The binder covers a surface on a putative N-acetyltransferase from Desulfitobacteriaceae (MSMEG_0567 N-terminal domain family) where helices meet strands and loops, mixing exposed hydrophobic side chains with charged ones and accessible backbone. Every structure and outcome described here is a computational prediction, and none comes from an experiment.

Target sequence: MAKYELKVAESREEIKQYEEVRRAVFVNEQGIFNEDDSDDYDTIAVPIIAVEAESGRVAGVVRCYPIENGDWVGGRLAVLPEFRGRLGALLVRKAMEEVQGRGCRIFYAHIQEQNVKFFERLGWSLTGKSSVFSNVVHYDMKVVF

Starting design, a 79-residue minibinder: GVPEIAAILDELIRLSKDPTPENLKKQQEYFKKYFIAMKNLPMEELSEEDFKAIQRSRKILTKLEKEFGIELDEQKRRQ

Folding the sequences together gives this model.
Amino acid sequence: MAKYELKVAESREEIKQYEEVRRAVFVNEQGIFNEDDSDDYDTIAVPIIAVEAESGRVAGVVRCYPIENGDWVGGRLAVLPEFRGRLGALLVRKAMEEVQGRGCRIFYAHIQEQNVKFFERLGWSLTGKSSVFSNVVHYDMKVVF
Amino acid sequence: GVPEIAAILDELIRLSKDPTPENLKKQQEYFKKYFIAMKNLPMEELSEEDFKAIQRSRKILTKLEKEFGIELDEQKRRQ
């Protein structure tokens, strides 16, 4: 069974691989973004990576960033196809730990419908709000600490 | 460059210590300046020392954003 080290990306190589995983999933695989999935929130975001112990490769990523009132937003959860399985849950739990340690009250995310049950199993709840992005419905979900 | 980003951050820190309505407006302007300077920064060309300095400045900005909240372009943050 693959072992992962989950951490905040800090080195130049870690940040490069973090960006490459996002691009591989959101630009190349899903086609949600044209050329680049970066935005202004990346300047303040905490970039979290999962490093596969055997290869040293970054296998998956997630980000989180603060908003007003001590609340945080998570996003850009991406796992390379060859590492899919339980890694998504590990990344979400790591993001929850990181924001909780940083004083987060409420942690929000915009979740595609197919992932709502997955997030509910991790302790997240629907807020009742939804939105459409790239013709896909997203549901606001939260976890309260 | 790196000196410009450091100067912008120093001003943001100074403004955060006296959060009058006027200074909060100035702070929003300097957040915008910080984001622009970061977008223009050739990250791949930075020395390791400058790269680490930039990463430290980002951590400080994240703490300031947590405290003061900046309206960013929400269209790009979805997914």

At the start, binder helix 2 lies against target D40, T43 and I44, and the loop after it hydrogen bonds to target R12. Binder helix 3 runs from target R12 and I15 past I44 to P66.

## Design 1: F51H

The edit F51H sends computed binding sharply down. Binder F51, early in helix 3, rests against target S11, R12 and I15, whereas the histidine variant cannot be placed on the target with confidence. A smaller, more polar ring is probably a poor partner for I15 and the hydrocarbon stem of R12. The starting sequence remains the working design.

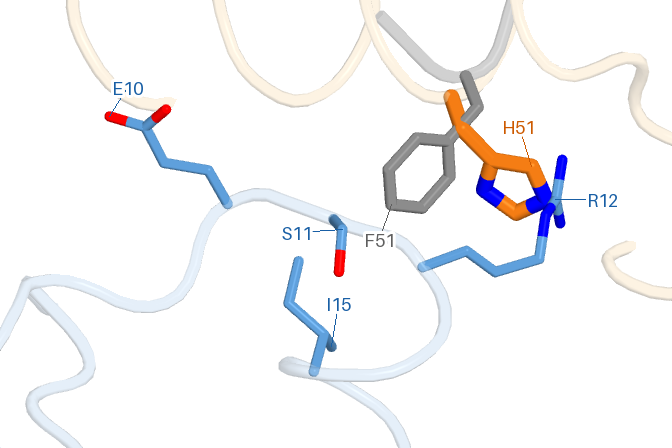
F51H laid onto the earlier pose beside target E10, S11, R12 and I15, with the old side chain gray, the new one orange and target residues blue. In every panel, a dashed line is a polar contact in that particular model; the description keeps to bonds found in a majority of the models.

## Design 2: F35T

With F35T, computed binding goes up. In binder helix 2, the phenylalanine lies against target T43 and I44; threonine instead touches D40 and hydrogen bonds to T43. Binder F31 takes over the packing against T43 and I44, so the smaller residue may add a polar contact without leaving that surface bare. T35 enters the working design.

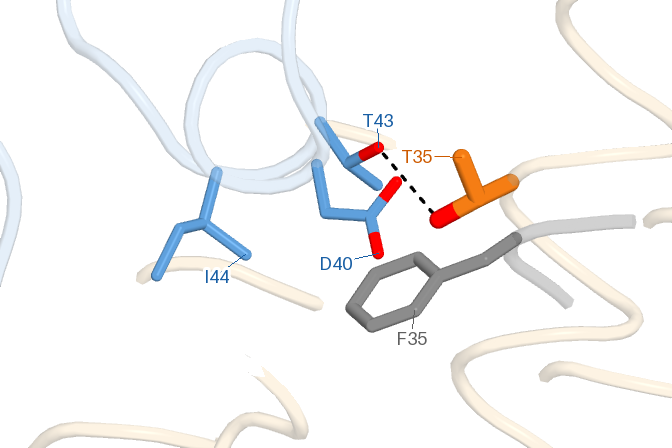
F35T with target D40, T43 and I44.

## Design 3: K59S

K59S leaves computed binding about level. The lysine in binder helix 3 forms a salt bridge with target E10, and serine finds no lasting partner. The charge pair seems to contribute little, as is common where water competes for both charges. The working design keeps K59.

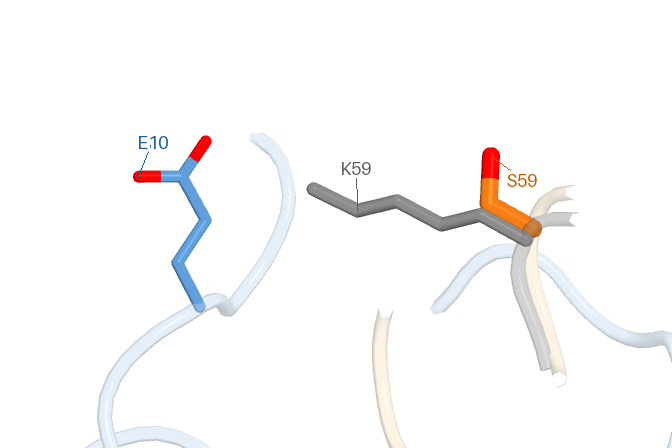
K59S beside target E10.

## Design 4: F51Y

After F51Y, computed binding goes down. Tyrosine still lies against target S11 and R12 and adds a hydrogen bond to the E10 backbone, but it loses the contact with I15. Together with the histidine result, this suggests that nonpolar packing is worth more here than an extra polar group. F51 stays.

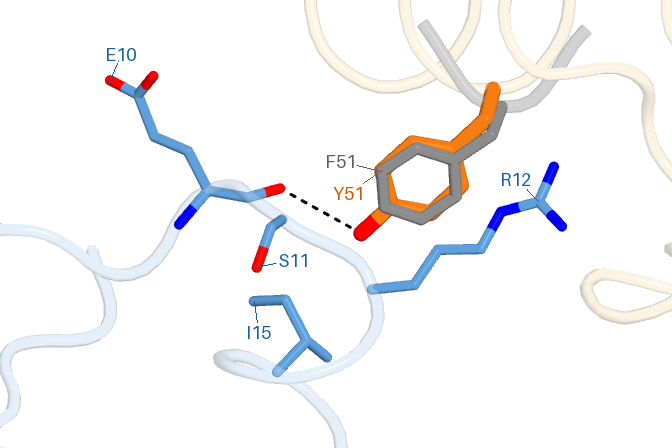
F51Y among target E10, S11, R12 and I15.

## Design 5: T62W

T62W brings computed binding far down. Midway along binder helix 3, threonine hydrogen bonds to the backbone of target I44 and touches P66. Tryptophan yields no reliable arrangement of the complex, plausibly because its bulky rings do not fit where the helix runs so close to the target. The edit is dropped.

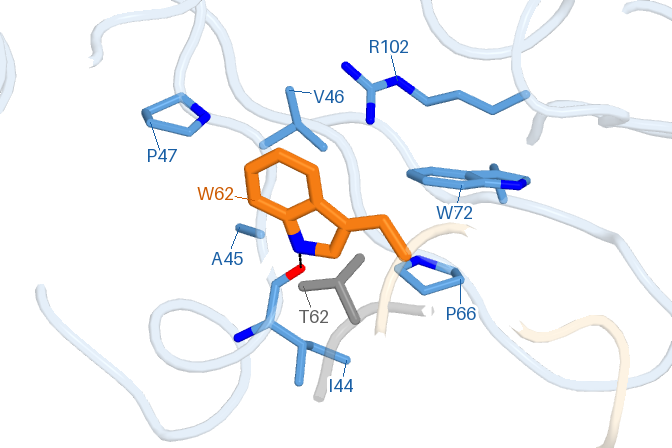
T62W surrounded by target residues including I44, V46, P66, W72 and R102.

## Design 6: R58W and E71N

When R58W and E71N are made together, computed binding goes down steeply. In helix 3 of the working design, R58 hydrogen bonds to the backbone of target D42 and A45, while E71 sits near the like charge of target E68. The variant's placement is uncertain. Replacing a flexible hydrogen bond donor with a rigid ring is a plausible cause, but the two effects cannot be separated, and neither edit is kept.

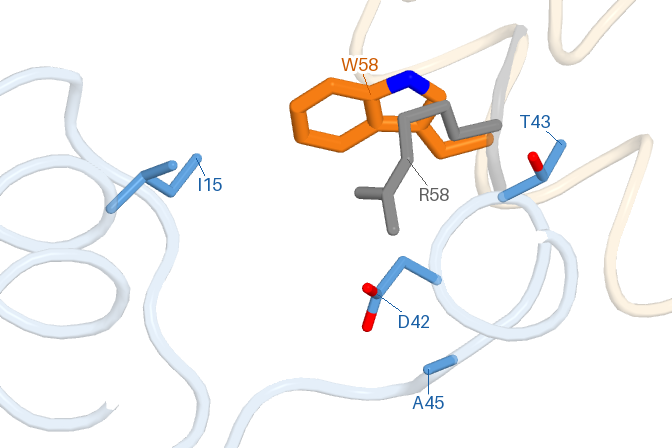
R58W laid onto the earlier pose near target I15, D42, T43 and A45.

## Design 7: R78K

R78K makes little difference to computed binding. Near the binder's C terminus, arginine lies against target Y108 and H110, while lysine touches H110 and F133 and hydrogen bonds to S131. One long, positive side chain appears to serve about as well as the other, and R78 remains.

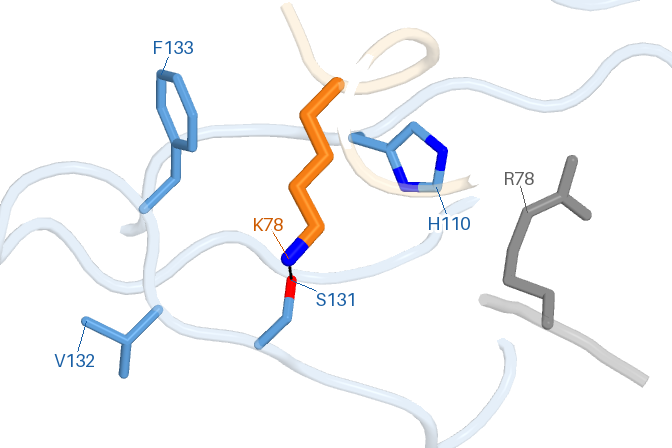
R78K, with the old binder laid onto the new pose, near target H110, S131, V132 and F133.

## Design 8: G69L

G69L sends computed binding sharply up. Glycine at this point in binder helix 3 has no steady contact, whereas leucine reaches target P66 and I67 on a strand. The binder shifts: its I70 meets target G70 and its D73 hydrogen bonds to the backbone of target N69, while its F31 leaves target T43 and I44. Leucine probably helps by covering nonpolar surface, and it may also steady the helix, which glycine tends to loosen. L69 joins the working design.

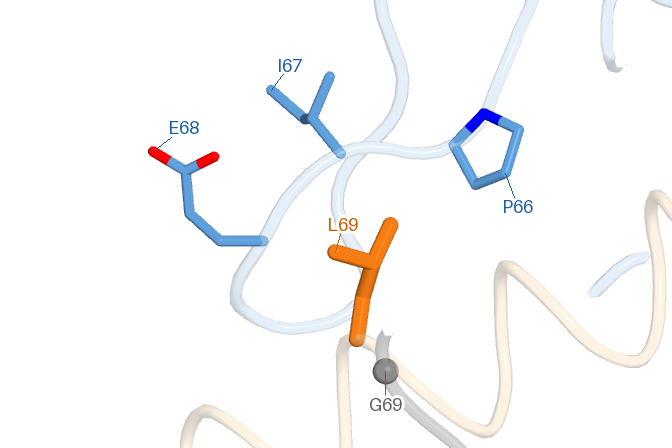
G69L beside target P66, I67 and E68.

## Design 9: L69G and D73S

With L69G and D73S, computed binding goes far down. Binder position 69 loses target P66 and I67, position 73 loses target N69, and the binder shifts so that its F31 returns to target T43 and I44. This largely undoes the preceding changes, making the missing leucine the likely cause, although D73S is not tested alone. Both edits are set aside.

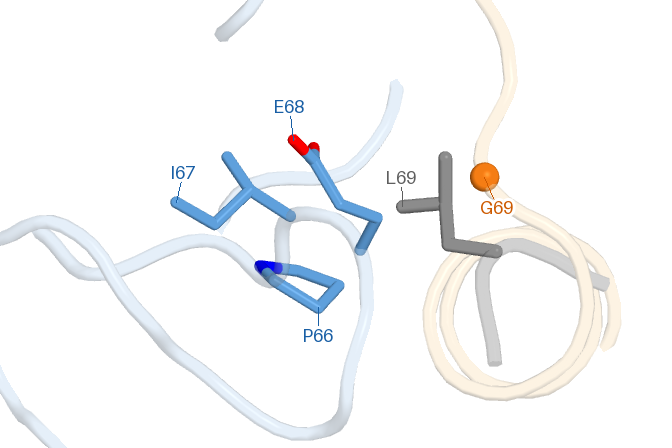
L69G beside target P66, I67 and E68.

## Design 10: E65A

E65A moves computed binding up. Both glutamate and alanine touch target I44 from binder helix 3, and some contacts elsewhere disappear, including that of binder T62 with target P66, so the contacts do not explain the gain. Alanine favors helices and removes a charge beside a hydrophobic side chain, either of which might help. A65 is carried forward.

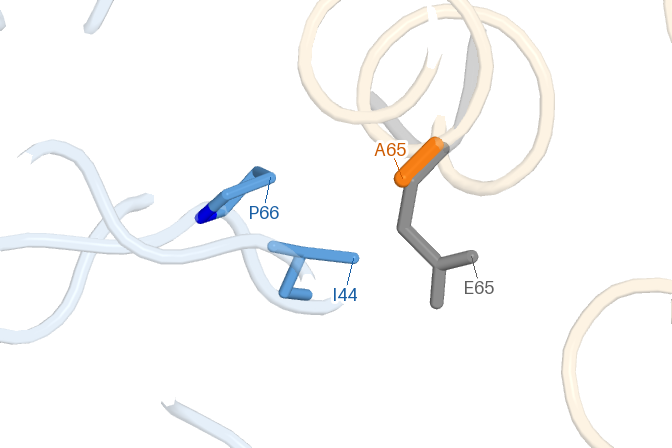
E65A with target I44 and P66.

## Design 11: R58K

With R58K, computed binding holds roughly steady. Arginine hydrogen bonds to the backbone of target D42 and A45, while lysine only grazes D42 and T43. Those bonds seem dispensable here, at least while a flexible positive side chain remains, so their loss alone is unlikely to explain design 6. The working design retains R58.

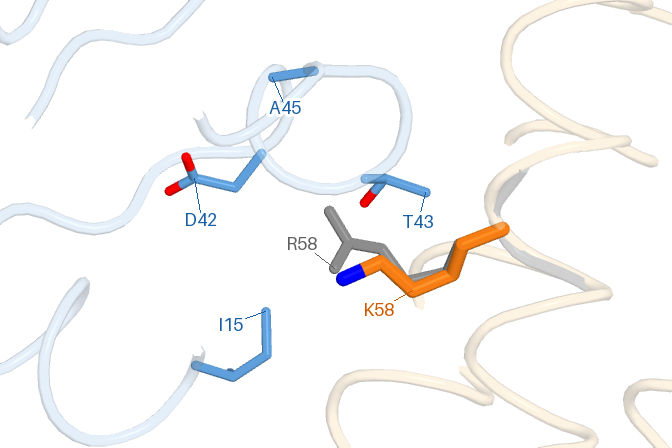
R58K near target I15, D42, T43 and A45.

## Design 12: T62I

T62I leaves computed binding essentially unchanged. Isoleucine gives up threonine's hydrogen bond to the target I44 backbone, keeps the packing against I44 and reaches V46, while binder L61 loses touch with I44. The gains and losses may cancel, and the site appears to accept a compact branched residue far more readily than tryptophan. T62 stays.

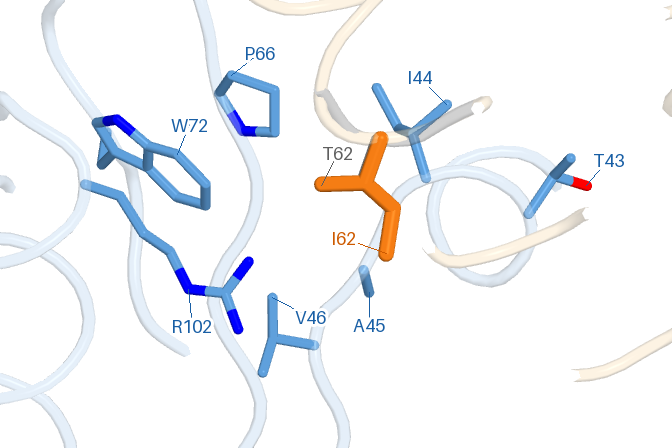
T62I among target residues including I44, V46 and P66.

## Design 13: F51H

Made on the current working design, F51H again takes computed binding far down. Phenylalanine's packing against target S11, R12 and I15 gives way to a complex with no dependable pose. The improvements elsewhere apparently cannot compensate, and F51 is retained.

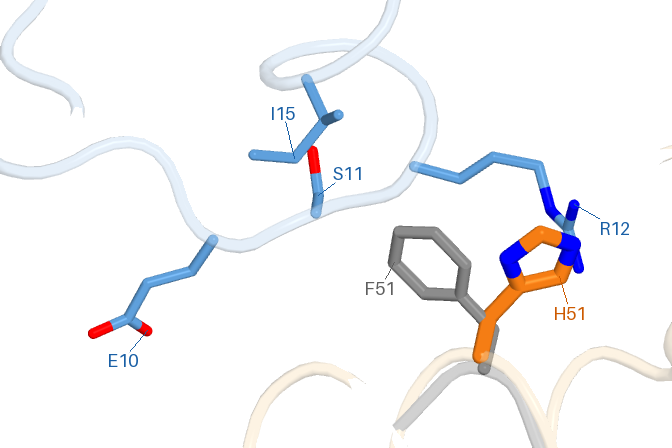
F51H laid onto the earlier pose beside target E10, S11, R12 and I15.

## Design 14: Y34H and L46D

The pair Y34H and L46D drives computed binding steeply down. Binder Y34 in helix 2 rests on target T43, and binder L46 in the following loop hydrogen bonds through its backbone to target R12. No trustworthy pose emerges for the variant. Histidine may cover T43 less well, or aspartate may disturb the loop despite a charge that complements R12. Neither edit can be singled out, and neither is kept.

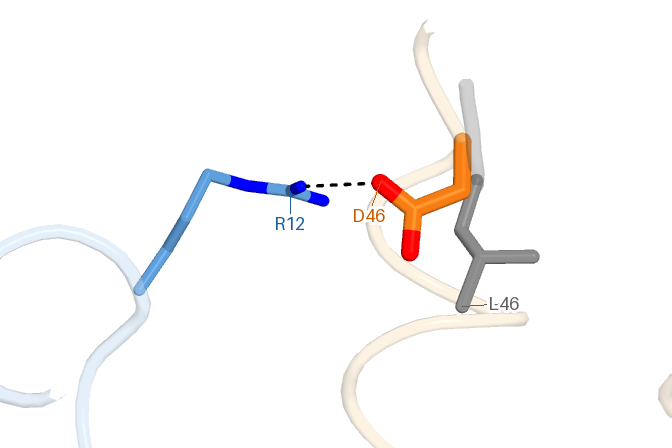
L46D beside target R12.

## Design 15: Q55I and D73S

The pair Q55I and D73S takes computed binding up. In binder helix 3, Q55 only brushes target A9, E10 and I15, whereas isoleucine settles against I15, next to binder F51. Farther along, D73 touches target N69, and serine adds hydrogen bonds to that residue's backbone and side chain. Binder S47 loses its backbone bond to target R12. The hydrophobic packing, the new hydrogen bonds or both could account for the gain. S73 has no steady contact in design 9, so its bonds may depend on the pose seen with L69. Both edits enter the working design.

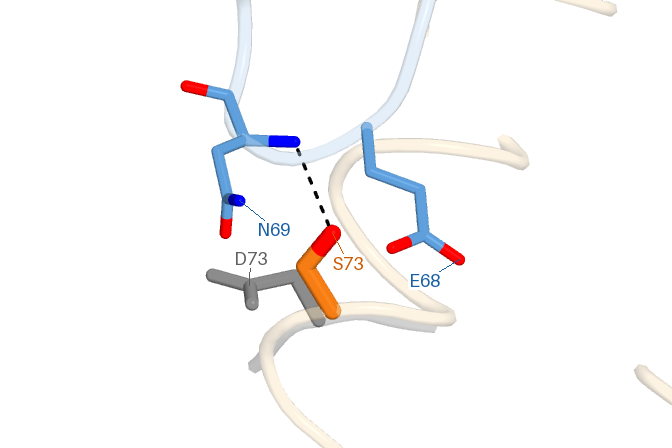
D73S with target E68 and N69.

## Design 16: F51E

After F51E, computed binding goes down sharply. Glutamate touches target R12 and forms a salt bridge with it, but phenylalanine's contacts with S11 and I15 vanish, as does the bridge from binder E48 to R12. The edit seems merely to exchange one charge pair for another at the cost of nonpolar packing, and it is discarded.

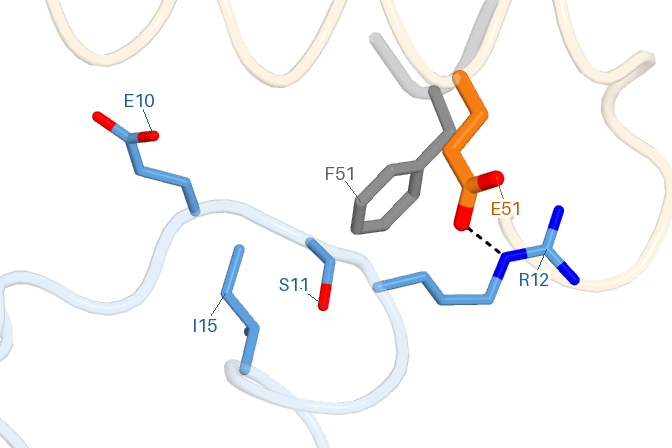
F51E among target E10, S11, R12 and I15.

## Design 17: R58K and E71D

Combining R58K with E71D sends computed binding far down. Lysine lies against target T43 in place of arginine's bond to the D42 backbone, and binder position 71 has no steady contact before or after. The binder shifts, pulling its L69 off target P66 and I67. That loss may explain the drop, though the contacts at the edited positions do not show why the shift occurs. The working design is unchanged.

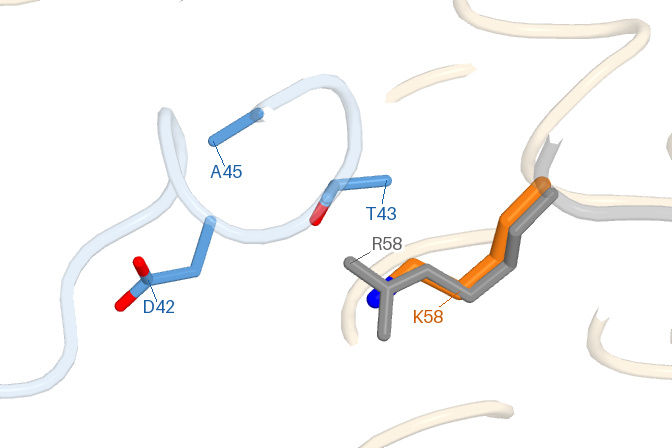
R58K in the paired variant, near target D42, T43 and A45.

## Design 18: R58K

On its own, R58K keeps computed binding about where it is. Lysine again trades the bond to the target D42 backbone for contact with T43. The preceding drop therefore points to E71D, alone or in combination with R58K, perhaps because aspartate supports a helix less well than glutamate. R58 stays.

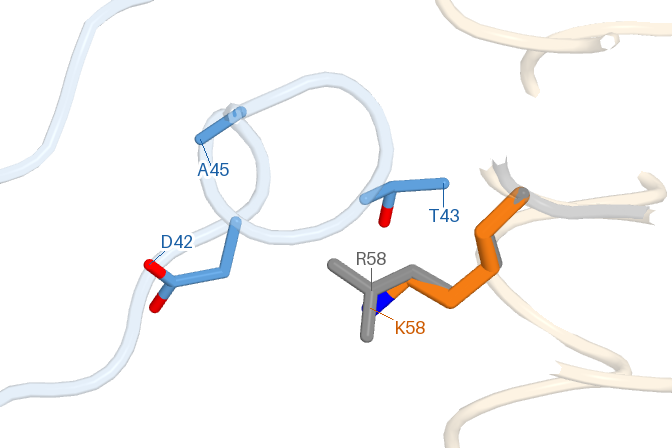
R58K alone, near target D42, T43 and A45.

## Design 19: T62I

Repeating T62I produces no clear change in computed binding. Isoleucine again lies against target I44 and V46 without threonine's backbone hydrogen bond, and binder L61 again leaves I44. The exchange still looks even, and the working design keeps T62.

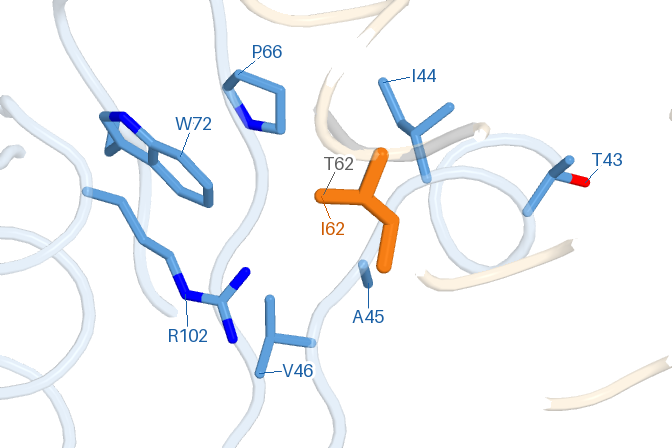
T62I with target residues including T43, I44, V46 and P66.

## The best design and what the target favors

The best design overall is design 15: GVPEIAAILDELIRLSKDPTPENLKKQQEYFKKYTIAMKNLPMEELSEEDFKAIIRSRKILTKLAKEFLIELSEQKRRQ

It carries F35T, Q55I, E65A, G69L and D73S. Its computed binding is far above that of the start, and its interface is predicted with confidence.

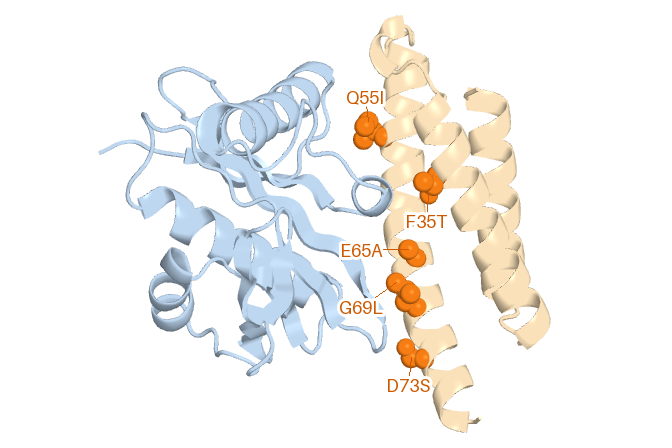
The whole final complex, with the target pale blue, the binder pale orange and side chains that differ from the start as orange spheres.

The predictions favor a helix with hydrophobic anchors at separate sites: binder F51, joined by I55, at target I15 and its neighbors, and binder L69 on target P66 and I67. Between them, target T43 and I44 are covered by binder Y34, L61, T62 and A65. Alanine is preferred to glutamate at binder position 65, threonine to phenylalanine at 35, and either threonine or isoleucine suits 62. Polar contacts surround this packing, with binder E48 and the loop backbone engaging target R12, and binder S73 engaging target N69, although their separate contributions are untested. Binder position 58 accepts arginine or lysine as a lone change, and the salt bridge from position 59 appears optional.

The predictions argue against histidine, tyrosine or glutamate at binder position 51, tryptophan at 62 and glycine at 69. They also disfavor R58W with E71N, Y34H with L46D, and R58K with E71D. Above all, they favor keeping both hydrophobic anchors seated, even when an edit offers a new hydrogen bond or salt bridge in exchange.